Designing a minibinder against a TIGR02466 family protein

The target is a TIGR02466 family protein from Alphaproteobacteria, and the sequence used may be one domain of it. The binder has 84 residues. Every structure and binding effect described here is a prediction, and nothing has been measured.

Target sequence: MAPSPPHVCVVAQQWDERMQALDGVRFGNLFGSPVLDHHWPESTGLNGQLREAILVHERASPGAALTNVGGWHSETGTLGFCGQAGKALVQRIMAMTNEATARLYADHDTPVAALDWTLSVWANVSRRGAFNKMHTHPGATWSGVYYVDSGDSDPAAEGTAIHLTDPCPTRSGSFFPALTASNILFKPTPGLMILFPSYMPHTVMPHNGDGARISIAFNVRKEPFP

Starting binder: MYFVIPTFSSKEKRDKFLEELEKELGDTKKEIVFLDNLIPSVIFSEKEDAEKLLRMLKRKFRILSSSSYKDEEDDFTIFIVRIE

Backbone model:
């Protein structure tokens, strides 16, 4: 499993009080965004089933036009058209969501209560040249994507990737630019799931492979306490 | 259909869970599918049986967090329980 880029992995928002010089000084790295990525093992069979179901559904449905340009987007809702493979993927989404939320609460030294979630999920099929405009997901808690098929994308080229953009664009530029990034990219690797806050701006670059890039995107919303 | 998905920090804790599952719910109809080495999904037809497993987890393990998701359209429920 490939590790995440160092500045994306885990950024704890804590003050460091261990300084020996400048007695009493505190150093902190504040306002980080939690991002998780995980390469699910044993995904070949699941992805085969997802790919088959998604492609059948694409042929039967005109799709939706949201942020996608030149690609196909299933109606937002559930993965009912994927049958048991859809249920398996939803289990992965919910496990990832619980882990991310637990880690976020732990990072803030706060115990997490039992949480109920709602899920909105859809499939994307992108062929050469298709992309998604930059956007966020207002009204969700976490957003993410799972890659079913890379579409034979060129791993050496920057096309095809999803780019997460710093929600605070003014922090980049002249402030130690070698140490700050305005965008972080992830290439479409079958079995990769990425989870990020719903406020995170992101774009999907034009697909540069000869096959179909197939992904499943999702929004998870924390339910209010009844 | 009901999925109960405990997640574990180690193989030792996962193995203790599998042992306890056999001891306490060995005669309960269920299927076990691993999403990951440390993430078994225990599948039940009946909510009562899923709740029995959830109660066992509360008694036998230290639970750090839990989540649930109900899919009313496709008629299934997922319970995730993060075990220390």
């Amino acid at each position: 499993m490939a590790p995440s880029p160092p500045h994306v992995c885990v950024v704890a928002q804590q003050w460091d009080e261990r300084m020996q010089a400048l007695d009493g000084v505190r150093f902190g790295n504040l306002f980080g965004s939690p991002v998780l990525d995980h390469h699910w093992p044993e995904s070949t069979g699941l992805n085969g089933q997802l790919r088959e179901a998604i492609l059948v559904h694409e042929r039967a449905s005109p799709g939706a036009a949201l942020t996608n340009v030149g690609g196909w987007h299933s109606e937002t809702g559930t993965l009912g058209f994927c049958g048991q493979a859809g249920k398996a993927l939803v289990q992965r989404i919910m496990a990832m969501t619980n882990e991310a939320t637990a880690r976020l609460y732990a990072d803030h030294d706060t115990p997490v209560a039992a949480l109920d979630w709602t899920l909105s999920v859809w499939a994307n099929v992108s062929r050469r040249g298709a992309f998604n405009k930059m956007h966020t997901h207002p009204g969700a808690t976490w957003s993410g994507v799972y890659y079913v098929d890379s579409g034979d994308s060129d791993p050496a080229a920057e096309g095809t990737a999803i780019h997460l953009t710093d929600p605070c664009p003014t922090r980049s530029g002249s402030f130690f630019p070698a140490l700050t990034a305005s965008n972080i990219l992830f290439k479409p690797t079958p079995g990769l799931m990425i989870l990020f806050p719903s406020y995170m701006p992101h774009t999907v670059m034009p697909h540069n492979g000869d096959g179909a890039r197939i992904s499943i995107a999702f929004n998870v919303r924390k339910e209010p306490f009844p | 259909m009901y999925f109960v998905i405990p997640t574990f920090s180690s193989k030792e804790k996962r193995d203790k869970f599998l042992e306890e599952l056999e001891k306490e719910l060995g005669d309960t109809k269920k299927e076990i599918v691993f999403l990951d080495n440390l993430i078994p999904s225990v599948i039940f037809s009946e909510k009562e049986d899923a709740e029995k497993l959830l109660r066992m987890l509360k008694r036998k393990f230290r639970i750090l967090s839990s989540s649930s998701y109900k899919d009313e359209e496709d008629d299934f429920t997922i319970f995730i329980v993060r075990i220390e």

The target's site comprises a helical face from Lys87 to Arg103, a strand from Leu115 to Leu119, and patches around Trp40 and Thr78. The binder's fourth strand pairs with that target strand, while its fifth lies across the helix. Edits always refer to the binder, and each variant is compared with the working design, the best so far.

What happens with p.Pro6Val and p.Glu73Asp? The variant ranks about the same, so neither edit is kept. Binder position 6 has no lasting contact either way, and the shorter acid at loop position 73 only grazes target Thr78, against which glutamate rests.

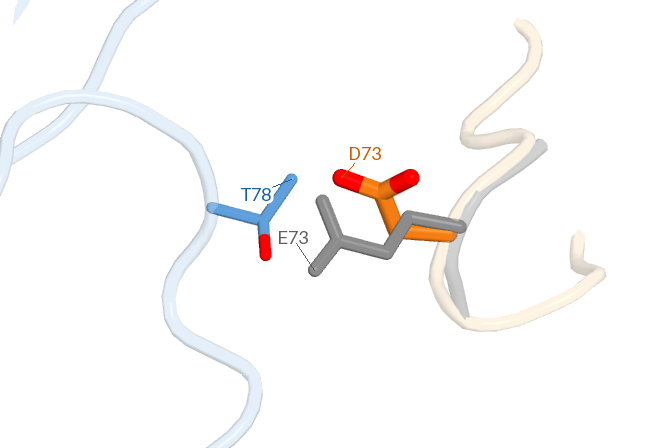
The p.Glu73Asp edit beside target Thr78, with old side chains gray, new ones orange and target residues blue throughout the close-ups. These views use one predicted model apiece and draw its polar contacts as dashes; some don't hold up in repeat predictions, and the text doesn't count them.

How do p.Glu73Ser and p.Phe76Asp fare? They rank far worse, with no reliable placement on the target. In the working design, Phe76 on the fifth strand covers target Lys87 and Val90. Replacing its ring with a small charged group plausibly costs nonpolar contact, though the loop edit may contribute.

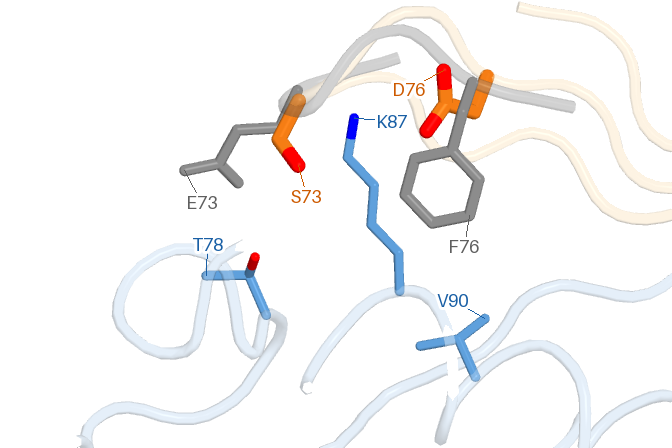
The p.Phe76Asp and p.Glu73Ser edits with target Thr78, Lys87 and Val90.

What about p.Ser67Ala with p.Asp74Arg? This pair ranks far worse. Binder Ser67 hydrogen-bonds to target Asn98 and Trp117, whereas alanine, lacking the hydroxyl, merely touches Leu115 and Trp117. Binder Arg74 trades aspartate's bond to target Thr78 for one to the Leu79 backbone. The lost serine bonds are a likely cost, but are not tested alone.

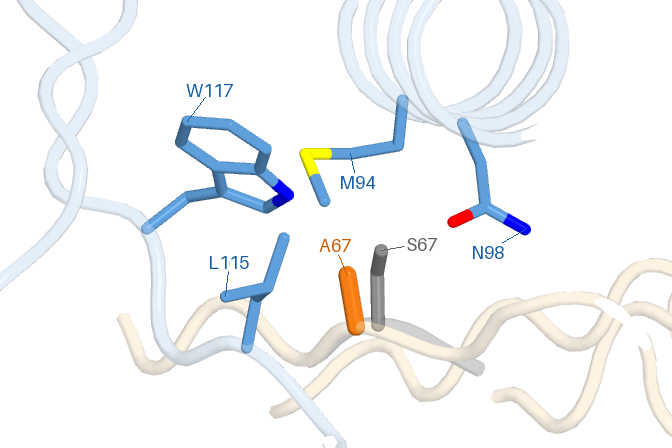
The p.Ser67Ala edit among target Met94, Asn98, Leu115 and Trp117.

Where do p.Leu35Ile, p.Tyr69Arg and p.Arg82Asn lead? They rank far worse, and the predicted complex becomes uncertain. Binder Tyr69 normally nestles against target Val90, Met94, Thr118 and Leu119, a largely nonpolar patch that probably suits a charge poorly. The variant also removes binder Arg82's salt bridge to target Glu99 and reshapes Leu35, which meets target Trp40 and Gln91.

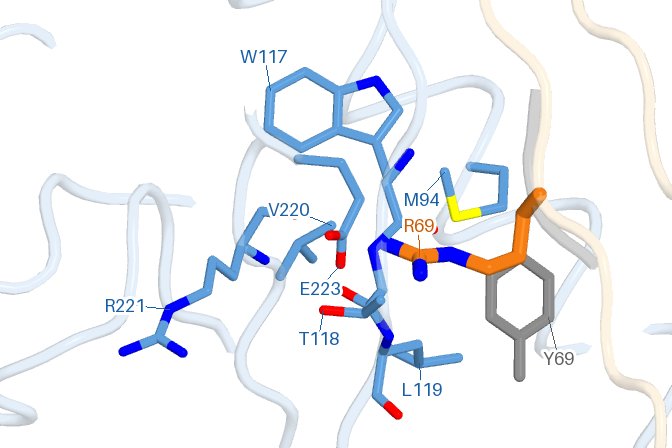
The p.Tyr69Arg edit, laid onto the earlier design's pose, near target Met94, Trp117, Thr118 and Leu119.

What comes of p.Asp36Met and p.Ser67Leu? The ranking is far worse, and no dependable pose emerges. Both edits make a polar side chain nonpolar, removing the groups that bond binder Asp36 to target His38 and binder Ser67 to target Asn98 and Trp117. Leucine may also be too bulky here.

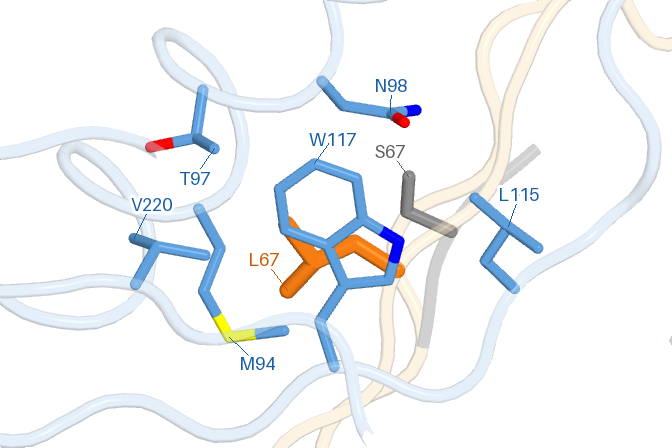
The p.Ser67Leu edit surrounded by target Met94, Asn98, Leu115 and Trp117.

How does the binder take p.Ser65Tyr, p.Asp71Tyr and p.Ile78Leu? It ranks far worse and cannot be placed with confidence. Binder Ser65 bonds to target Asn98, where a ring may crowd the helix. Binder Ile78 fits against target Val90, Gln91 and Met94, and leucine branches differently. Binder Asp71 hardly reaches the target, but the three effects cannot be separated.

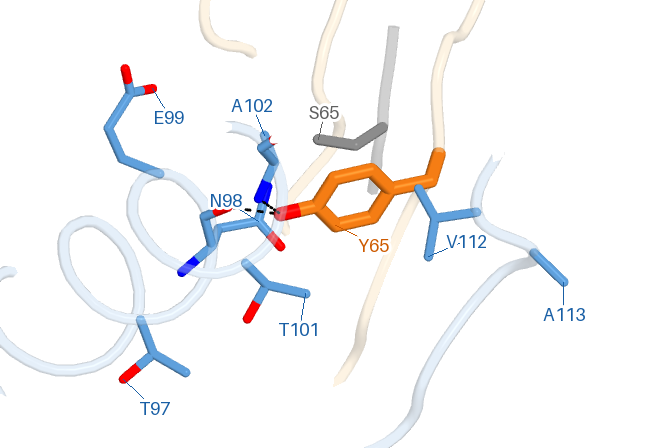
The p.Ser65Tyr edit near target Asn98, Glu99, Ala102 and Val112.

And p.Ser41Tyr together with p.Phe76Tyr? Again the variant ranks far worse, without a trustworthy pose. Binder Ser41, on the third strand, hydrogen-bonds to target Gln91, and tyrosine may not fit that space. Position 76 gains only a hydroxyl, which makes position 41 the likelier problem.

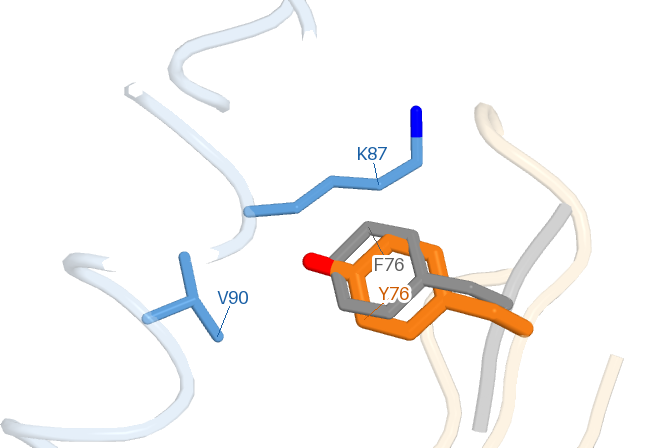
The p.Phe76Tyr edit beside target Lys87 and Val90.

What do p.Tyr69Phe, p.Asp71Asn and p.Asp74Ala do? Together they rank far worse, leaving the binder's position unresolved. Alanine cannot make binder Asp74's side-chain bond to target Thr78, position 69 keeps its ring but loses its hydroxyl, and position 71 loses its charge. Any of these could matter, so a ring at 69 is no guarantee.

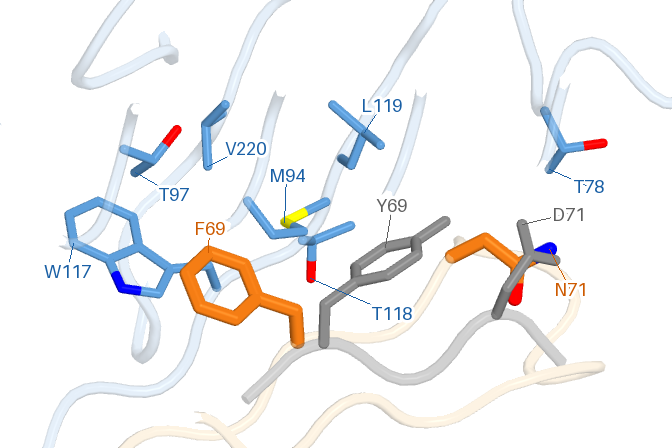
The p.Tyr69Phe and p.Asp71Asn edits near target Thr78, Met94, Thr118 and Leu119.

What follows from p.Ile5Val and p.Ile80Ser? This variant ranks better and becomes the working design. Binder Val5 keeps the first strand's contact with target Gln91. Binder Ile80 lies against target Met94, Ala95 and Asn98, while its replacement concentrates on Asn98, adding a hydrogen bond involving the backbone. Binder Leu35 and Ser65 gain similar bonds to target Arg92 and Asn98. Smaller side chains may let the sheet settle closer, though neither edit earns the credit alone.

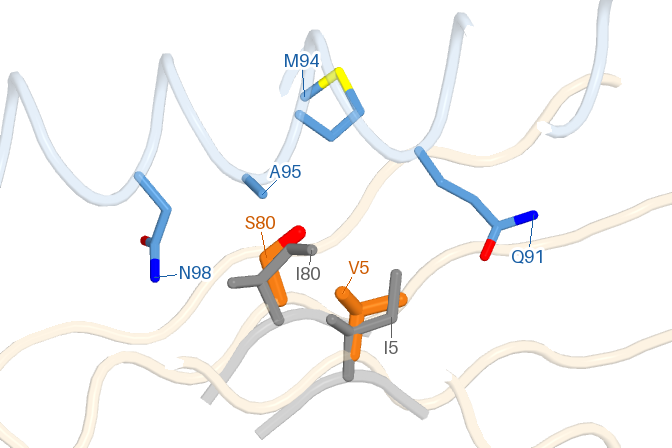
The p.Ile80Ser and p.Ile5Val edits with target Gln91, Met94, Ala95 and Asn98.

How do p.Ser66Leu and p.Val81Glu compare? They rank far worse. Binder Leu66 retains the backbone pairing with target Leu115 and adds contact with Ala114, while position 81 only brushes target Asn98 before and after. Binder Tyr69 and Ser80 lose some packing. Perhaps glutamate unsettles the binder's own fold, something the contacts cannot establish.

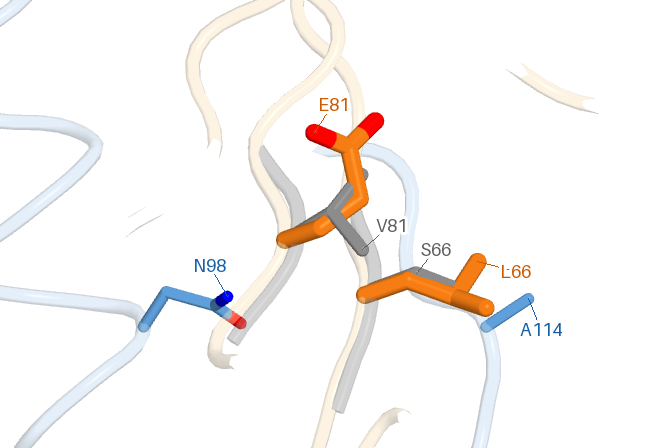
The p.Ser66Leu and p.Val81Glu edits with target Asn98 and Ala114.

What is the effect of p.Phe3Pro, p.Leu35Phe and p.Ser68Thr? The trio ranks far worse. Binder Ser68 pairs with the backbones of target Leu115 and Trp117 and bonds to Asp116, but threonine keeps only the Trp117 link. Binder Ser67 also loses its Trp117 bond, suggesting disturbed strand pairing. Binder Pro3 and Phe35 still touch target Gln91, although position 35 loses its Arg92 bond and proline generally suits strands poorly.

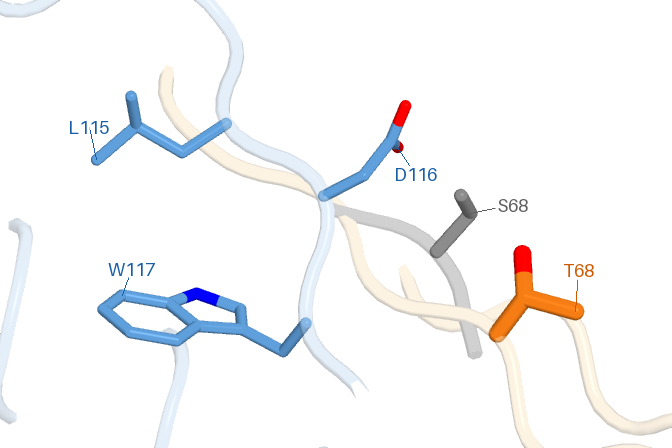
The p.Ser68Thr edit alongside target Leu115, Asp116 and Trp117.

What if p.Ser66Leu comes with p.Lys11Glu? Now the variant ranks better, and both edits are carried forward. Binder Leu66 again offers nonpolar surface to target Ala114 while preserving the pairing. Position 11, in the binder's first helix, stays clear of the target. The contrast casts suspicion on Glu81 in the earlier pair, though Glu11 could help indirectly.

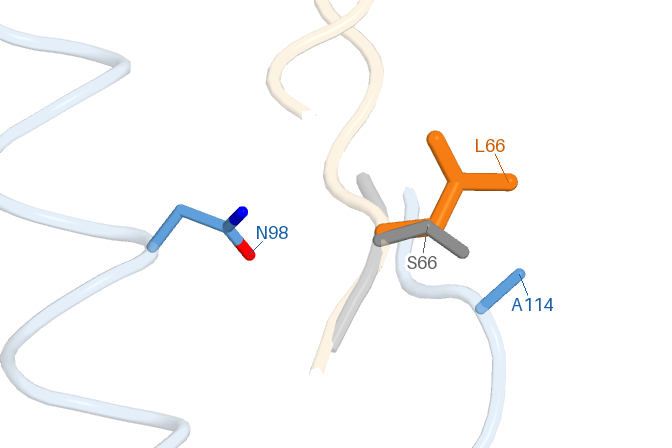
The p.Ser66Leu edit with target Asn98 and Ala114.

Where do p.Ser65Gly and p.Phe76Tyr land? They rank about level and are not adopted. Binder Gly65 keeps the backbone bond to target Asn98 but gives up serine's other bond and its Ala102 contact. Binder Tyr76 holds target Lys87 and lets go of Val90. Tyrosine is thus tolerated here, which points further toward Tyr41 in the earlier loss.

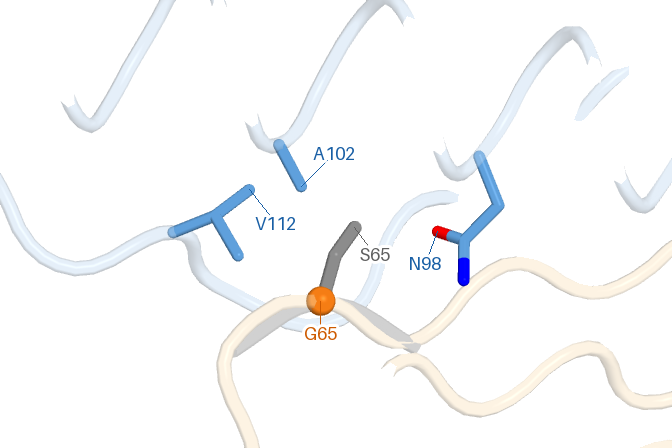
The p.Ser65Gly edit near target Asn98, Ala102 and Val112.

What happens when p.Pro6Val joins p.Ser65Gly and p.Phe76Tyr? The result ranks better, and all three enter the working design. Binder Gly65 and Tyr76 behave as before, while Leu66 and Ser80 each gain a hydrogen bond to target Asn98. Val6 is the only difference from the previous variant, yet makes no steady target contact. It may regularize the first strand by restoring a backbone NH, but its neutral showing alongside p.Glu73Asp suggests that context matters.

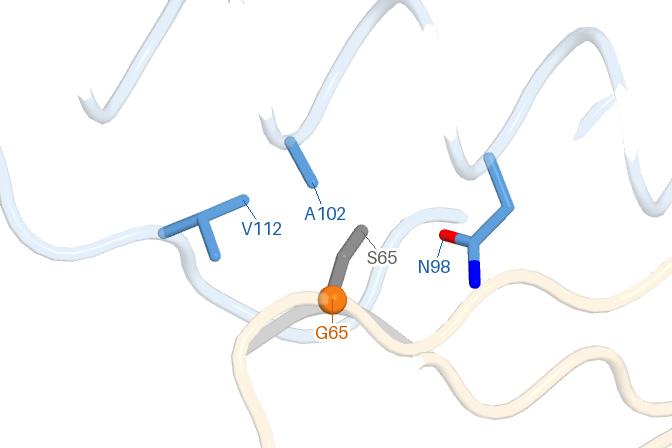
The p.Ser65Gly edit in this variant, with target Asn98, Ala102 and Val112.

How about p.Leu64Pro and p.Val81Tyr? These rank far worse. Both binder positions only skim the target, before and after, yet binder Ser67 loses its bond to target Trp117 and its packing against Asn98. Proline may distort the fourth strand, or tyrosine may disrupt the fold around the fifth.

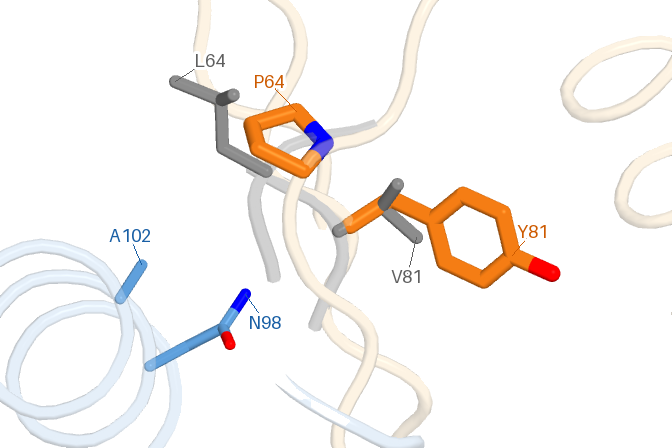
The p.Leu64Pro and p.Val81Tyr edits near target Asn98 and Ala102.

What do p.Phe3His and p.Glu73Tyr bring? The variant ranks worse. Binder His3 gains a hydrogen bond to target Gln91 but loses phenylalanine's contact with Lys87, while binder Tyr73 still leans on target Thr78. The new bond may not repay the lost nonpolar contact, or the loop may miss its acid.

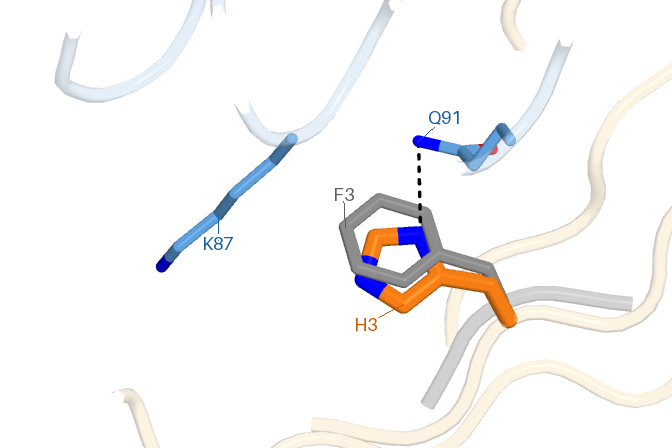
The p.Phe3His edit beside target Lys87 and Gln91.

How do p.Asp36Phe, p.Asp71Thr and p.Glu73Gln turn out? They rank far worse. Binder Phe36 adds target Trp40 to the existing Pro41 contact, Thr71 remains marginal, and Gln73 shifts from target Thr78 to Gly77. These contacts explain little, though removing three negative charges could matter.

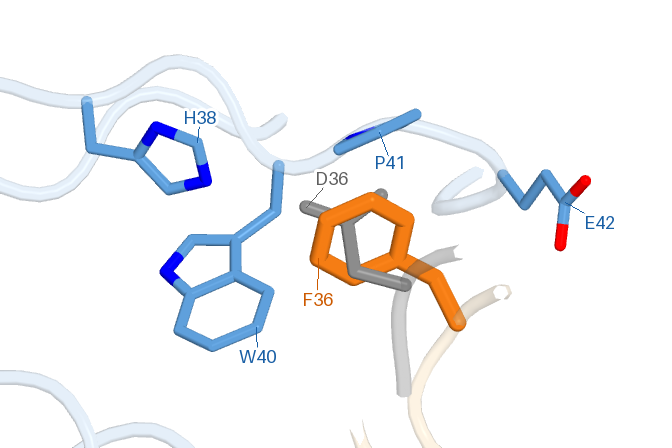
The p.Asp36Phe edit with target His38, Trp40, Pro41 and Glu42.

And what of p.Asp74Leu with p.Ile78Arg? This variant ranks far worse, with no credible pose. Leucine removes the group bonding binder position 74 to target Thr78. Arginine puts a long, charged chain where binder Ile78 meets target Val90, Gln91 and Met94, probably a poor match.

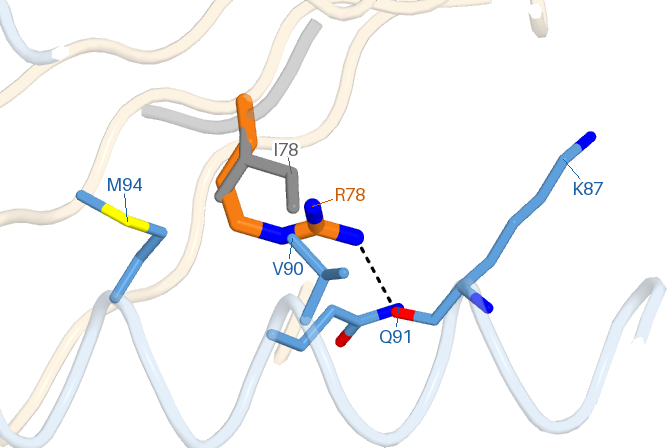
The p.Ile78Arg edit among target Lys87, Val90, Gln91 and Met94.

The best design overall carries p.Ile5Val, p.Pro6Val, p.Lys11Glu, p.Ser65Gly, p.Ser66Leu, p.Phe76Tyr and p.Ile80Ser. It ranks far better than the start, and its interface is predicted with confidence.

Final binder: MYFVVVTFSSEEKRDKFLEELEKELGDTKKEIVFLDNLIPSVIFSEKEDAEKLLRMLKRKFRILGLSSYKDEEDDYTIFSVRIE

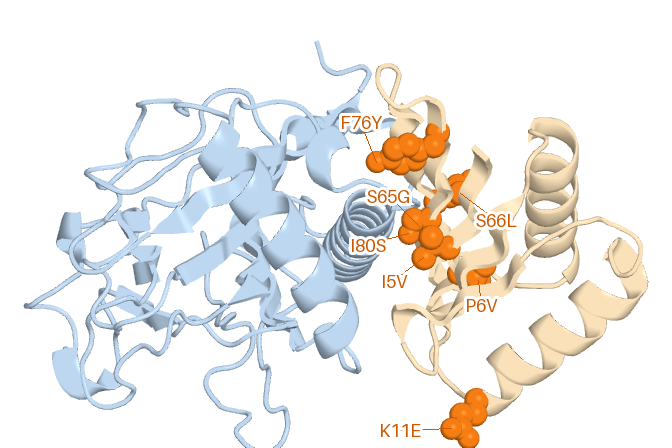
The whole final complex, with the target pale blue, the binder pale orange and side chains that differ from the start as orange spheres.

So what does this target want? The predictions favor a binder strand paired with target Leu115 and Trp117, with leucine at 66 against Ala114 and serines at 67 and 68 supplying hydrogen bonds. Around target Asn98, they favor small residues, Gly65 and Ser80. The patch around target Val90 and Met94 suits binder Tyr69 and Ile78, while target Lys87 suits aromatic rings at binder positions 3 and 76. Binder Ser41, Asp74 and Arg82 provide polar links to target Gln91, Thr78 and Glu99.

Because the edits come in groups, the cautions are inferences. The predictions disfavor charges at binder positions 69, 76 and 78, bulk at 41, 65 and 67, new prolines in strands, and replacing Asp36, Asp74 or Val81. Extra contact alone does not ensure better predicted binding, and a residue away from the interface can still change the ranking.